# Nanobody swaps at the surface of a Bacteroidota RNA-binding protein

The target was an RNA-binding protein from Bacteroidota.

Target sequence: MEFSLQGKPHIELNKLLKLLSIAESGGAANQMISDGHILRNSKIETRKRCKLIIGDVIAIQDQDVTILITT

Starting nanobody, numbered sequentially along the chain: DVQLVESGGGLVQAGGSLRLSCAASGFTFSDYVMYWGRQAPGKGREWVSGIDNDDGATAYASSVKGRFTISRDNAKNTLYLQMNNLKPEDTALYYCAKIKGGGSGYSPLLLNLYWGQGTQVTVSS

Predicted complex (target, then binder):
Amino acid sequence: MEFSLQGKPHIELNKLLKLLSIAESGGAANQMISDGHILRNSKIETRKRCKLIIGDVIAIQDQDVTILITT
Amino acid sequence: DVQLVESGGGLVQAGGSLRLSCAASGFTFSDYVMYWGRQAPGKGREWVSGIDNDDGATAYASSVKGRFTISRDNAKNTLYLQMNNLKPEDTALYYCAKIKGGGSGYSPLLLNLYWGQGTQVTVSS
């Protein structure tokens, strides 16, 4: 699936998880990230407020979900 | 009891516009990220857009990018979807949604959502 930045320079990883209905709250998103469930560009990402830019690929471990960050 | 009631659907020609509304009750609306989803005939439900409850940040599916605008009015407990430049492929039952809550959880997309009953949008060519 794709997530469009709509002209913004970035989106924070924890915000992305909330907006896509993957995490029910900011706290849940932060825990999911710190627990190592999120891959950014095929590497585990633990930075809760990681700034995602165009071309970043987010994968959720244990789920068949891949998110491409687009324009 | 949680209640989400969508309205504003209808029949519109390609290139037209519609504005959907979702009246929410039974929960503290301003505490929740709110979503729009849709289900086209013979297809599964698709996430369309989301809007954050804190700073109003928004997100859109690539298929509606630049044509749809999500907004909310926390004072009126109402979620909106402005749909411009409609295409026949936008024909679907449109639902607003919230996280069911009650857990510390995270879940796959479109699971664990409380869905309204939907409003039909039909775009003729």
């Amino acid at each position: 699936m794709e997530f469009s930045l709509q002209g913004k320079p970035h989106i924070e990883l924890n915000k992305l998880l909330k907006l896509l209905s993957i995490a029910e709250s900011g706290g849940a998103a932060n825990q999911m990230i710190s627990d190592g469930h999120i891959l950014r560009n095929s590497k585990i990402e633990t930075r809760k407020r990681c700034k995602l830019i165009i071309g970043d690929v987010i994968a959720i471990q244990d789920q068949d979900v891949t998110i491409l960050i687009t324009t | 009891d949680v209640q989400l009631v969508e309205s504003g659907g209808g029949l519109v020609q390609a290139g037209g516009s519609l504005r959907l509304s979702c009246a929410a009750s039974g929960f503290t609306f301003s505490d929740y990220v709110m979503y729009w989803g849709r289900q086209a005939p013979g297809k599964g439900r698709e996430w369309v857009s989301g809007i954050d409850n804190d700073d109003g940040a928004t997100a859109y599916a690539s298929s509606v990018k630049g044509r749809f605008t999500i907004s909310r009015d926390n004072a009126k407990n109402t979620l909106y979807l402005q749909m411009n430049n409609l295409k026949p492929e936008d024909t679907a039952l449109y639902y607003c949604a919230k996280i069911k809550g009650g857990g510390s959880g995270y879940s796959p997309l479109l699971l664990n959502l409380y869905w309204g009953q939907g409003t039909q949008v039909t775009v003729s060519s």

All structures and outcomes described here were predicted by computation, and none was tested experimentally.

## The CDR3 loop and neighbouring CDR2 positions

The first mutant carried Y106E in CDR3, where the tyrosine had rested against target Ala23, Met32 and His37 and hydrogen-bonded to Asp35 and His37. It ranked lower than the starting nanobody, which remained the parent sequence. The model could not place the mutant reliably. Glutamate probably failed to replace the ring's packing, and it may have been repelled by target Asp35.

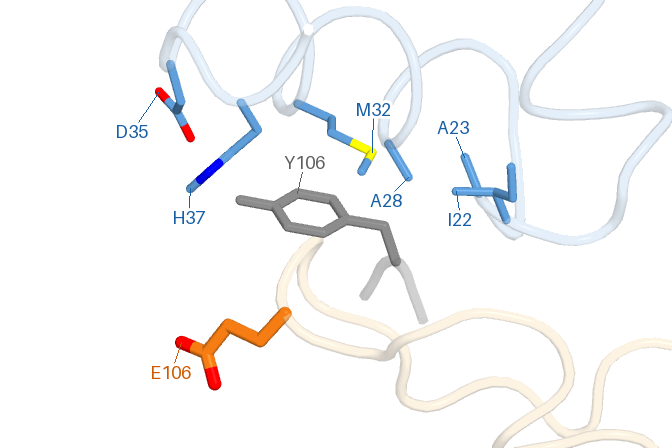
Y106E laid onto the parent pose near target Ala23, Met32, Asp35 and His37, with the old side chain gray, the new one orange and target residues blue. In every panel, a dashed line is a polar contact in that particular model; the description keeps to bonds found in a majority of the models.

G50V enlarged a CDR2 glycine that had only grazed target Leu19. Predicted affinity was lower, and no dependable binding geometry emerged. The gap beside Leu19 may have been too narrow for a branched side chain.

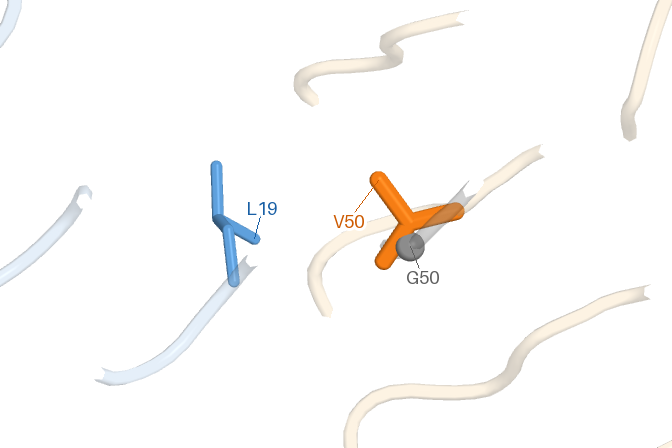
G50V beside target Leu19.

T58I in CDR2 was paired with G103P in CDR3. The threonine had lightly touched target Phe3, Lys8 and Leu19, and the glycine had brushed Glu24. This mutant was far less likely to bind, by the model, and its placement was uncertain. Such faint original contacts did not explain the loss. Proline may have restricted the loop, but neither swap was tried alone.

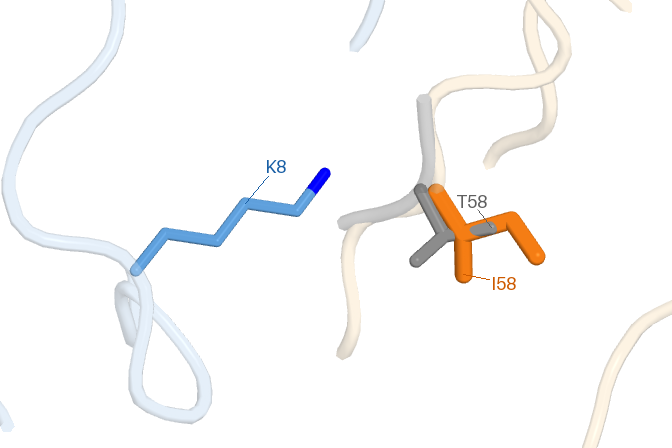
T58I beside target Lys8.

G101Q replaced another CDR3 glycine at the edge of target Glu24. The swap was predicted to be neutral and was not kept. Glutamine remained just as marginal to Glu24, while binder Trp47 gained packing on target Leu19. The position appeared to have room for a side chain but little for it to engage.

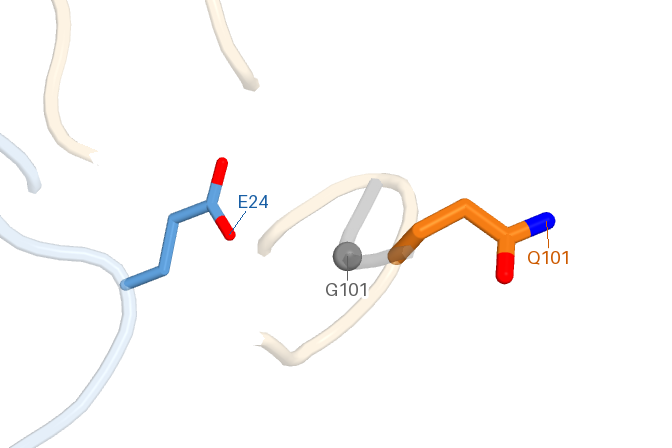
G101Q near target Glu24.

The next mutant combined G105S, S107N and L113F in CDR3. The backbones of Gly105 and Ser107 had hydrogen-bonded to target Glu24 and Ile22, respectively, and Leu113 had lain against target Ser21. The combination was predicted to be deleterious and gave no trustworthy complex. A change in loop shape could have misaligned the backbone bonds, although the responsible swap was not identified.

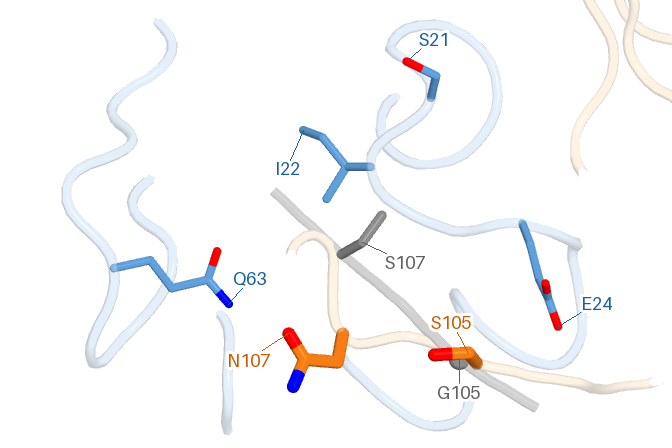
G105S and S107N with target Ser21, Ile22, Glu24 and Gln63.

Y106S put a small polar residue in place of the tyrosine that reached target Ala23, Met32, Asp35 and His37. The mutant ranked lower and could not be docked with confidence. Because uncharged serine also fared poorly, loss of the large ring was a likelier common explanation than the charge of the earlier glutamate.

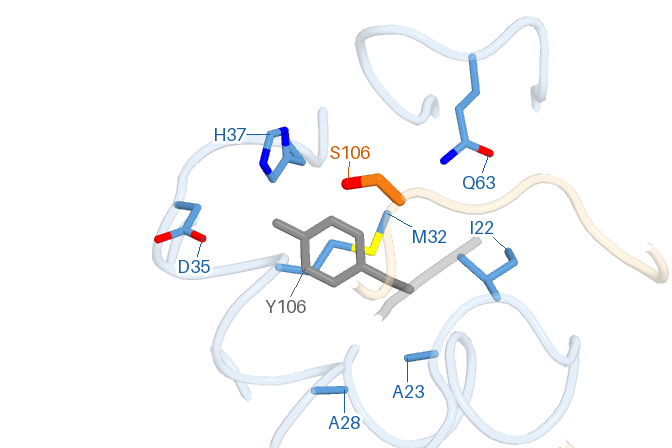
Y106S laid onto the parent pose among target Ala23, Met32, Asp35 and His37.

D55N and G105D altered a CDR2 aspartate that formed a salt bridge with target Lys15 and the CDR3 glycine bonded to target Glu24. Binding was less likely, by the model, and the orientation was unresolved. Either swap offered a plausible cause: one removed a negative charge facing a lysine, and the other added one beside a glutamate.

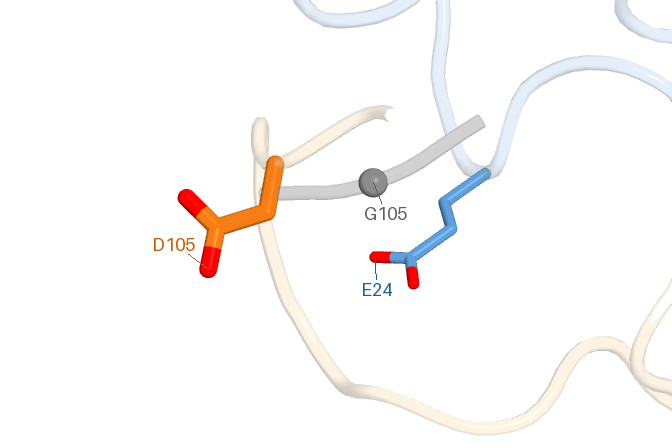
G105D next to target Glu24.

I99L and S107A were made together in CDR3. The isoleucine had contacted target Ser21 and Glu24, and the serine had shared a backbone hydrogen bond with Ile22. Predicted affinity was about unchanged, so the parent sequence stood. Leu99 kept the same partners, whereas Ala107 only skimmed target Ile22 and Gln63. Binder Asn112 gained bonds to the backbone of target Ser21 and Ile22, perhaps offsetting losses that included the salt bridge from binder Asp54 to target Lys18.

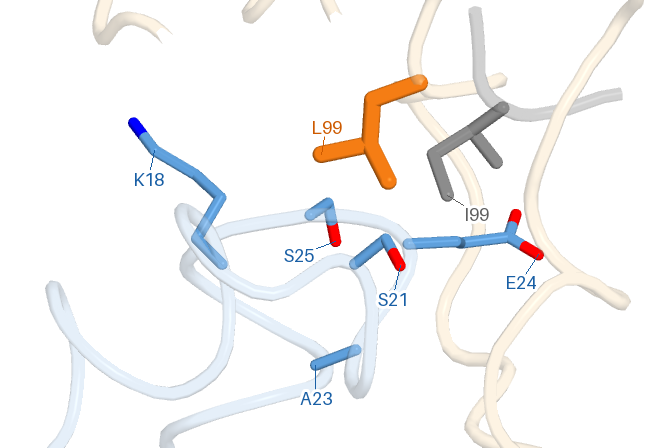
I99L with target Lys18, Ser21 and Glu24.

## CDR1 and the target helix around Lys18

Y35Q changed a CDR1 tyrosine that had hydrogen-bonded to the backbone of target Lys18 and leaned on Leu19 and Ser21. The swap was predicted to be beneficial, and the mutant became the parent sequence. Gln35 bonded to target Ser21 and the Leu19 backbone, and binder Asn53 gained a bond to target Lys18. Binder Trp47 lost its own bond to that backbone, and Ala57 and Ala59 lost some packing. A flexible amide, able to donate and accept hydrogen bonds, apparently suited the end of the helix in this setting.

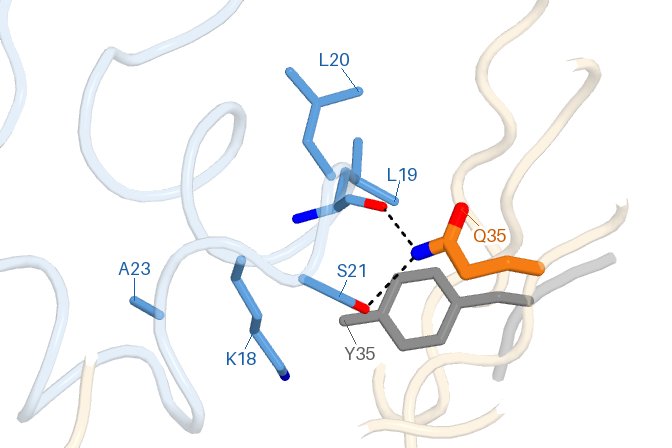
Y35Q against target Lys18, Leu19, Leu20 and Ser21.

On this background, V33N replaced a CDR1 valine that sat against target Lys18 and Leu19. The mutant ranked lower and was set aside. Asn33 touched Lys18 and bonded to its backbone but no longer reached Leu19, and binder Asp52 lost packing on target Lys15. With glutamine at binder position 35, the new bond seemingly did not repay the lost nonpolar contact.

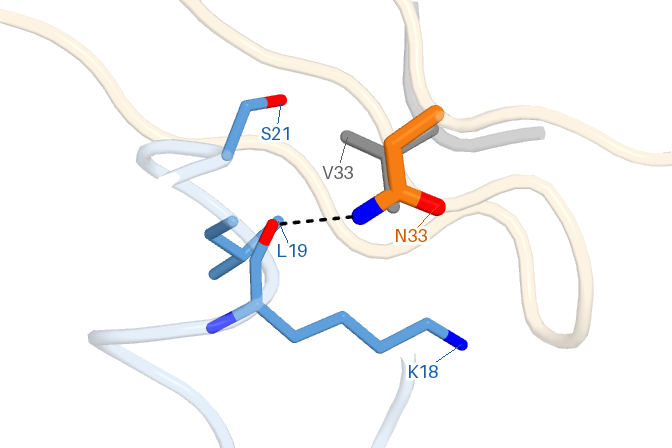
V33N with target Lys18, Leu19 and Ser21.

## Binder position 109 and the nonpolar target surface

The reversion Q35Y was combined with S107I and L109V. Gln35 had bonded to target Leu19 and Ser21, Ser107 had paired with the backbone of target Ile22, and Leu109 had covered target Met1, Leu20 and Ile22. Predicted affinity was much lower, and no reliable arrangement was found. Valine may have been too short for that patch, or the new β-branched residues may have distorted CDR3; their effects could not be separated from that of the reversion.

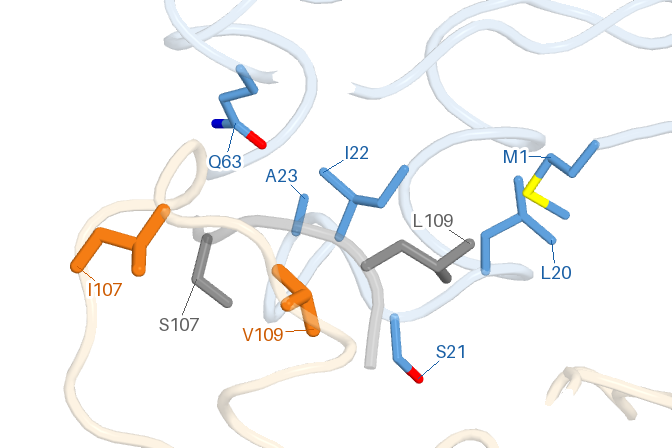
L109V and S107I laid onto the parent pose near target Met1, Leu20, Ile22 and Gln63.

A57M and L109F enlarged a CDR2 alanine that scarcely reached target Lys15 and Leu19, and the CDR3 leucine over target Met1, Leu20 and Ile22. The mutant was more likely to bind, by the model, and both swaps entered the parent sequence. Met57 stretched across target Lys8, Ile11, Lys15 and Leu19, while Phe109 kept the leucine's partners and added target Val65. Both larger side chains probably buried more nonpolar surface, although their separate contributions were unknown.

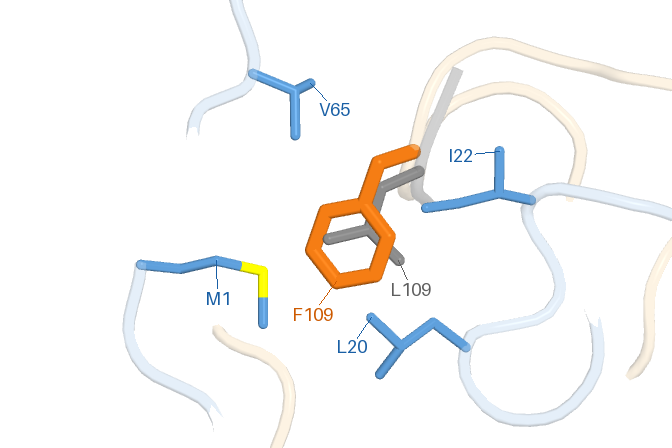
L109F among target Met1, Leu20, Ile22 and Val65.

T58I, G105L and F109I followed. Thr58 had been marginally close to target Gln6 and Leu19, Gly105 had bonded to the target Glu24 backbone, and Phe109 had occupied the patch just described. The set was predicted to be strongly deleterious. Ile58 stayed peripheral, Leu105 met target Ala28 and Gln31, and the backbone bonds to target Glu24 and Ile22 disappeared. Ile109 engaged target Ile22, Gln63 and Val65 but left Met1 and Leu20. A displaced loop and poorer coverage of the patch may both have contributed.

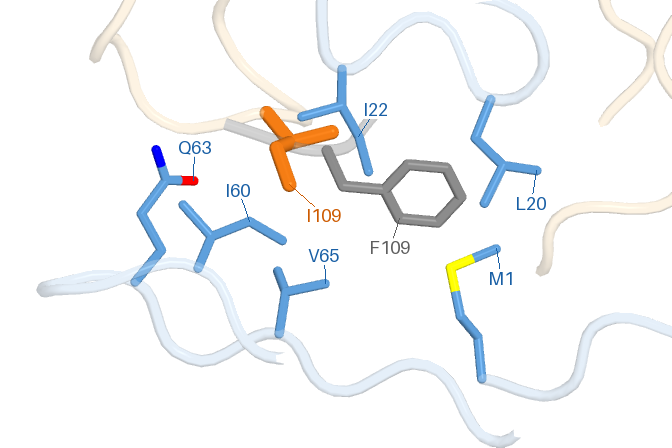
F109I with target Met1, Leu20, Ile22, Gln63 and Val65.

## Polar contacts around target Lys15, Ser21 and Gln63

V33N and Q35Y were next combined with K100R. Val33 had contacted target Lys18 and Leu19, Gln35 had bonded to target Leu19 and Ser21, and Lys100 in CDR3 had no persistent partner. The mutant ranked higher and became the parent sequence.

Asn33 and Tyr35 both hydrogen-bonded to the target Lys18 backbone, while Arg100 made no lasting target contact. Binder Trp47 and Asn112 gained bonds to target Ser21, and binder Thr58 to target Gln6, although the salt bridges from binder Asp52 and Asp54 to target Lys18 were lost. V33N alone had been unfavorable, and glutamine had earlier outranked tyrosine. The CDR1 residues may therefore have worked as a pair, but an indirect effect of Arg100 could not be excluded.

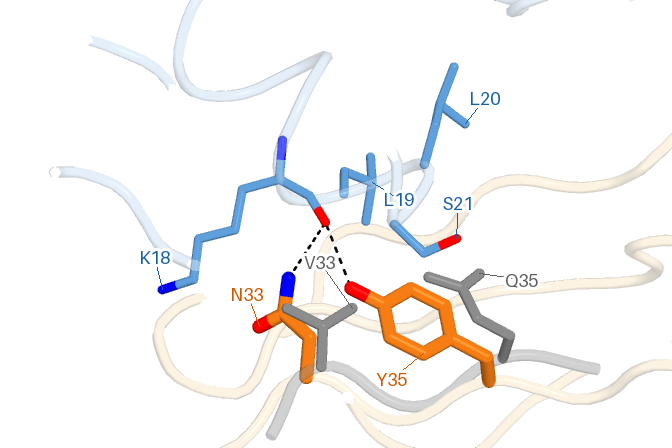
Q35Y and V33N facing target Lys18, Leu19, Leu20 and Ser21.

S107R changed a CDR3 serine that by now only brushed target Gln63. The mutant ranked about level with the parent sequence and was not adopted. Arg107 made only glancing contact with target Glu24 and Gln63 and formed no salt bridge, which may explain why the added charge brought no benefit.

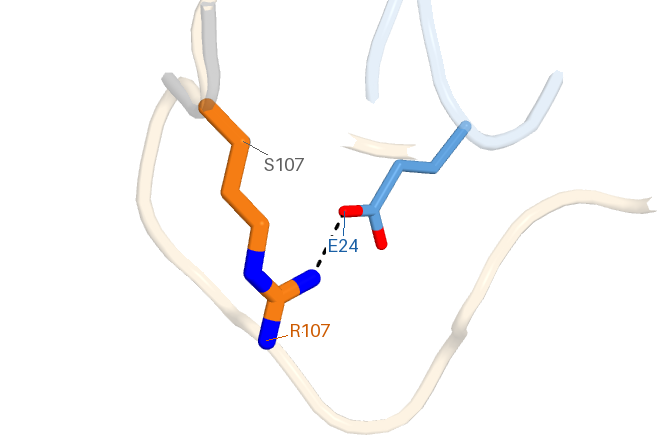
S107R near target Glu24.

Another mutant carried I51G, D55E and P108L. Ile51 and Pro108 had lain at the fringes of target Leu19 and Gln63, respectively, and Asp55 had formed a salt bridge with target Lys15. Predicted affinity fell. Glu55 preserved the bridge and Leu108 settled against Gln63, but binder Asp52 lost its bridge to Lys15, and binder Met57 and Thr58 lost contacts with target Lys8 and Gln6. This pattern suggested a disturbed CDR2, perhaps because glycine removed support from within the binder.

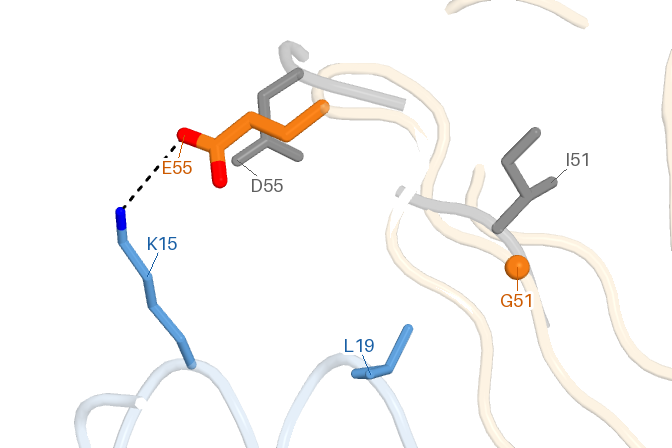
D55E and I51G with target Lys15 and Leu19.

N33F, Y106F and S107M replaced the asparagine bonded to the target Lys18 backbone and two CDR3 residues that now merely skirted target Gln63. The mutant ranked far lower. Phe33 lay against target Lys15, Lys18 and Leu19 without the hydrogen bond, while Phe106 and Met107 made little or no contact. Binder Trp47, Met57 and Phe109 lost packing on target Met1, Leu19 and Ile22, respectively. The bulky ring at position 33 may have shifted the interface, though that swap was not isolated.

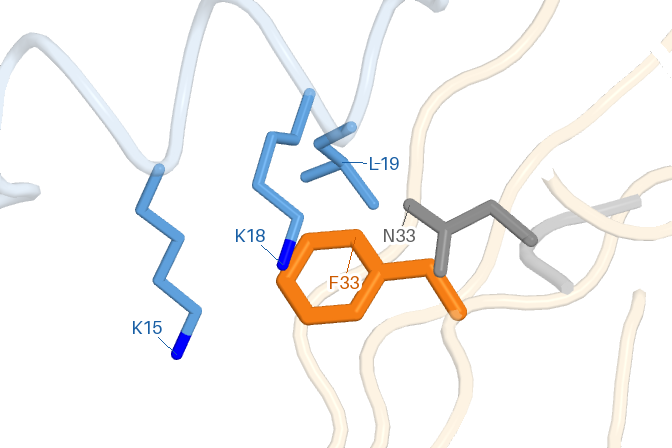
N33F against target Lys15, Lys18 and Leu19.

Y35N, Y106K and S107Q altered the same peripheral CDR3 pair, along with the tyrosine that bonded to the target Lys18 backbone and rested on Ser21. By the model, this mutant was less likely to bind. Asn35 bonded to Ser21, the Gln107 backbone bonded to target Gln63, and the salt bridges to Lys18 returned. However, the bonds recently gained by binder Trp47, Thr58 and Asn112 were lost. Asparagine may have been too short to reach the helix backbone as tyrosine and glutamine had, although the CDR3 swaps could also have mattered.

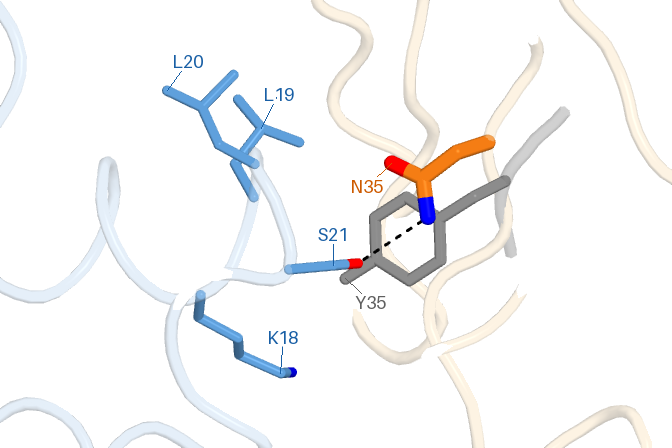
Y35N with target Lys18, Leu19, Leu20 and Ser21.

## The interface as a whole

The best design carried V33N, A57M, K100R and L109F, with position 35 restored to tyrosine. It ranked far higher than the starting nanobody, and its interface was predicted with confidence.

Final sequence: DVQLVESGGGLVQAGGSLRLSCAASGFTFSDYNMYWGRQAPGKGREWVSGIDNDDGMTAYASSVKGRFTISRDNAKNTLYLQMNNLKPEDTALYYCAKIRGGGSGYSPFLLNLYWGQGTQVTVSS

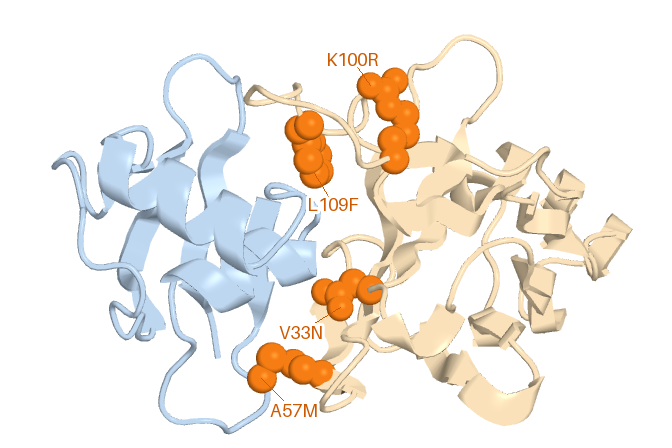
The final complex, with the target pale blue, the binder pale orange and side chains that differ from the start as orange spheres.

The predictions favored a binder that hydrogen-bonded to the end of the target helix and covered the nonpolar surfaces beside it. Binder positions 33 and 35 did best with side chains able to bond to the target backbone, here asparagine with tyrosine, while binder Trp47 and Asn112 engaged target Ser21. Acidic residues at 52 and 55 matched target Lys15, whereas salt bridges to Lys18 appeared dispensable.

Large hydrophobic side chains were favored together at binder positions 57 and 109: methionine across target Ile11, Leu19 and the adjacent lysines, and phenylalanine over Met1, Ile22 and Val65. Binder Thr58 and Lys65 added hydrogen bonds to target Gln6 and Ser4, and binder Ala59 and Ile99 added packing.

The predictions disfavored valine at binder position 50, and glutamate or serine at 106 while that tyrosine was still engaged. Mutants that replaced Gly105, or contained Ile58, Phe33, Asn35 or a β-branched residue at 109, also ranked lower, although each carried other swaps. Because Asn33 appeared in both a lower-ranked mutant and the best design, the predictions also favored judging a swap together with its neighbours.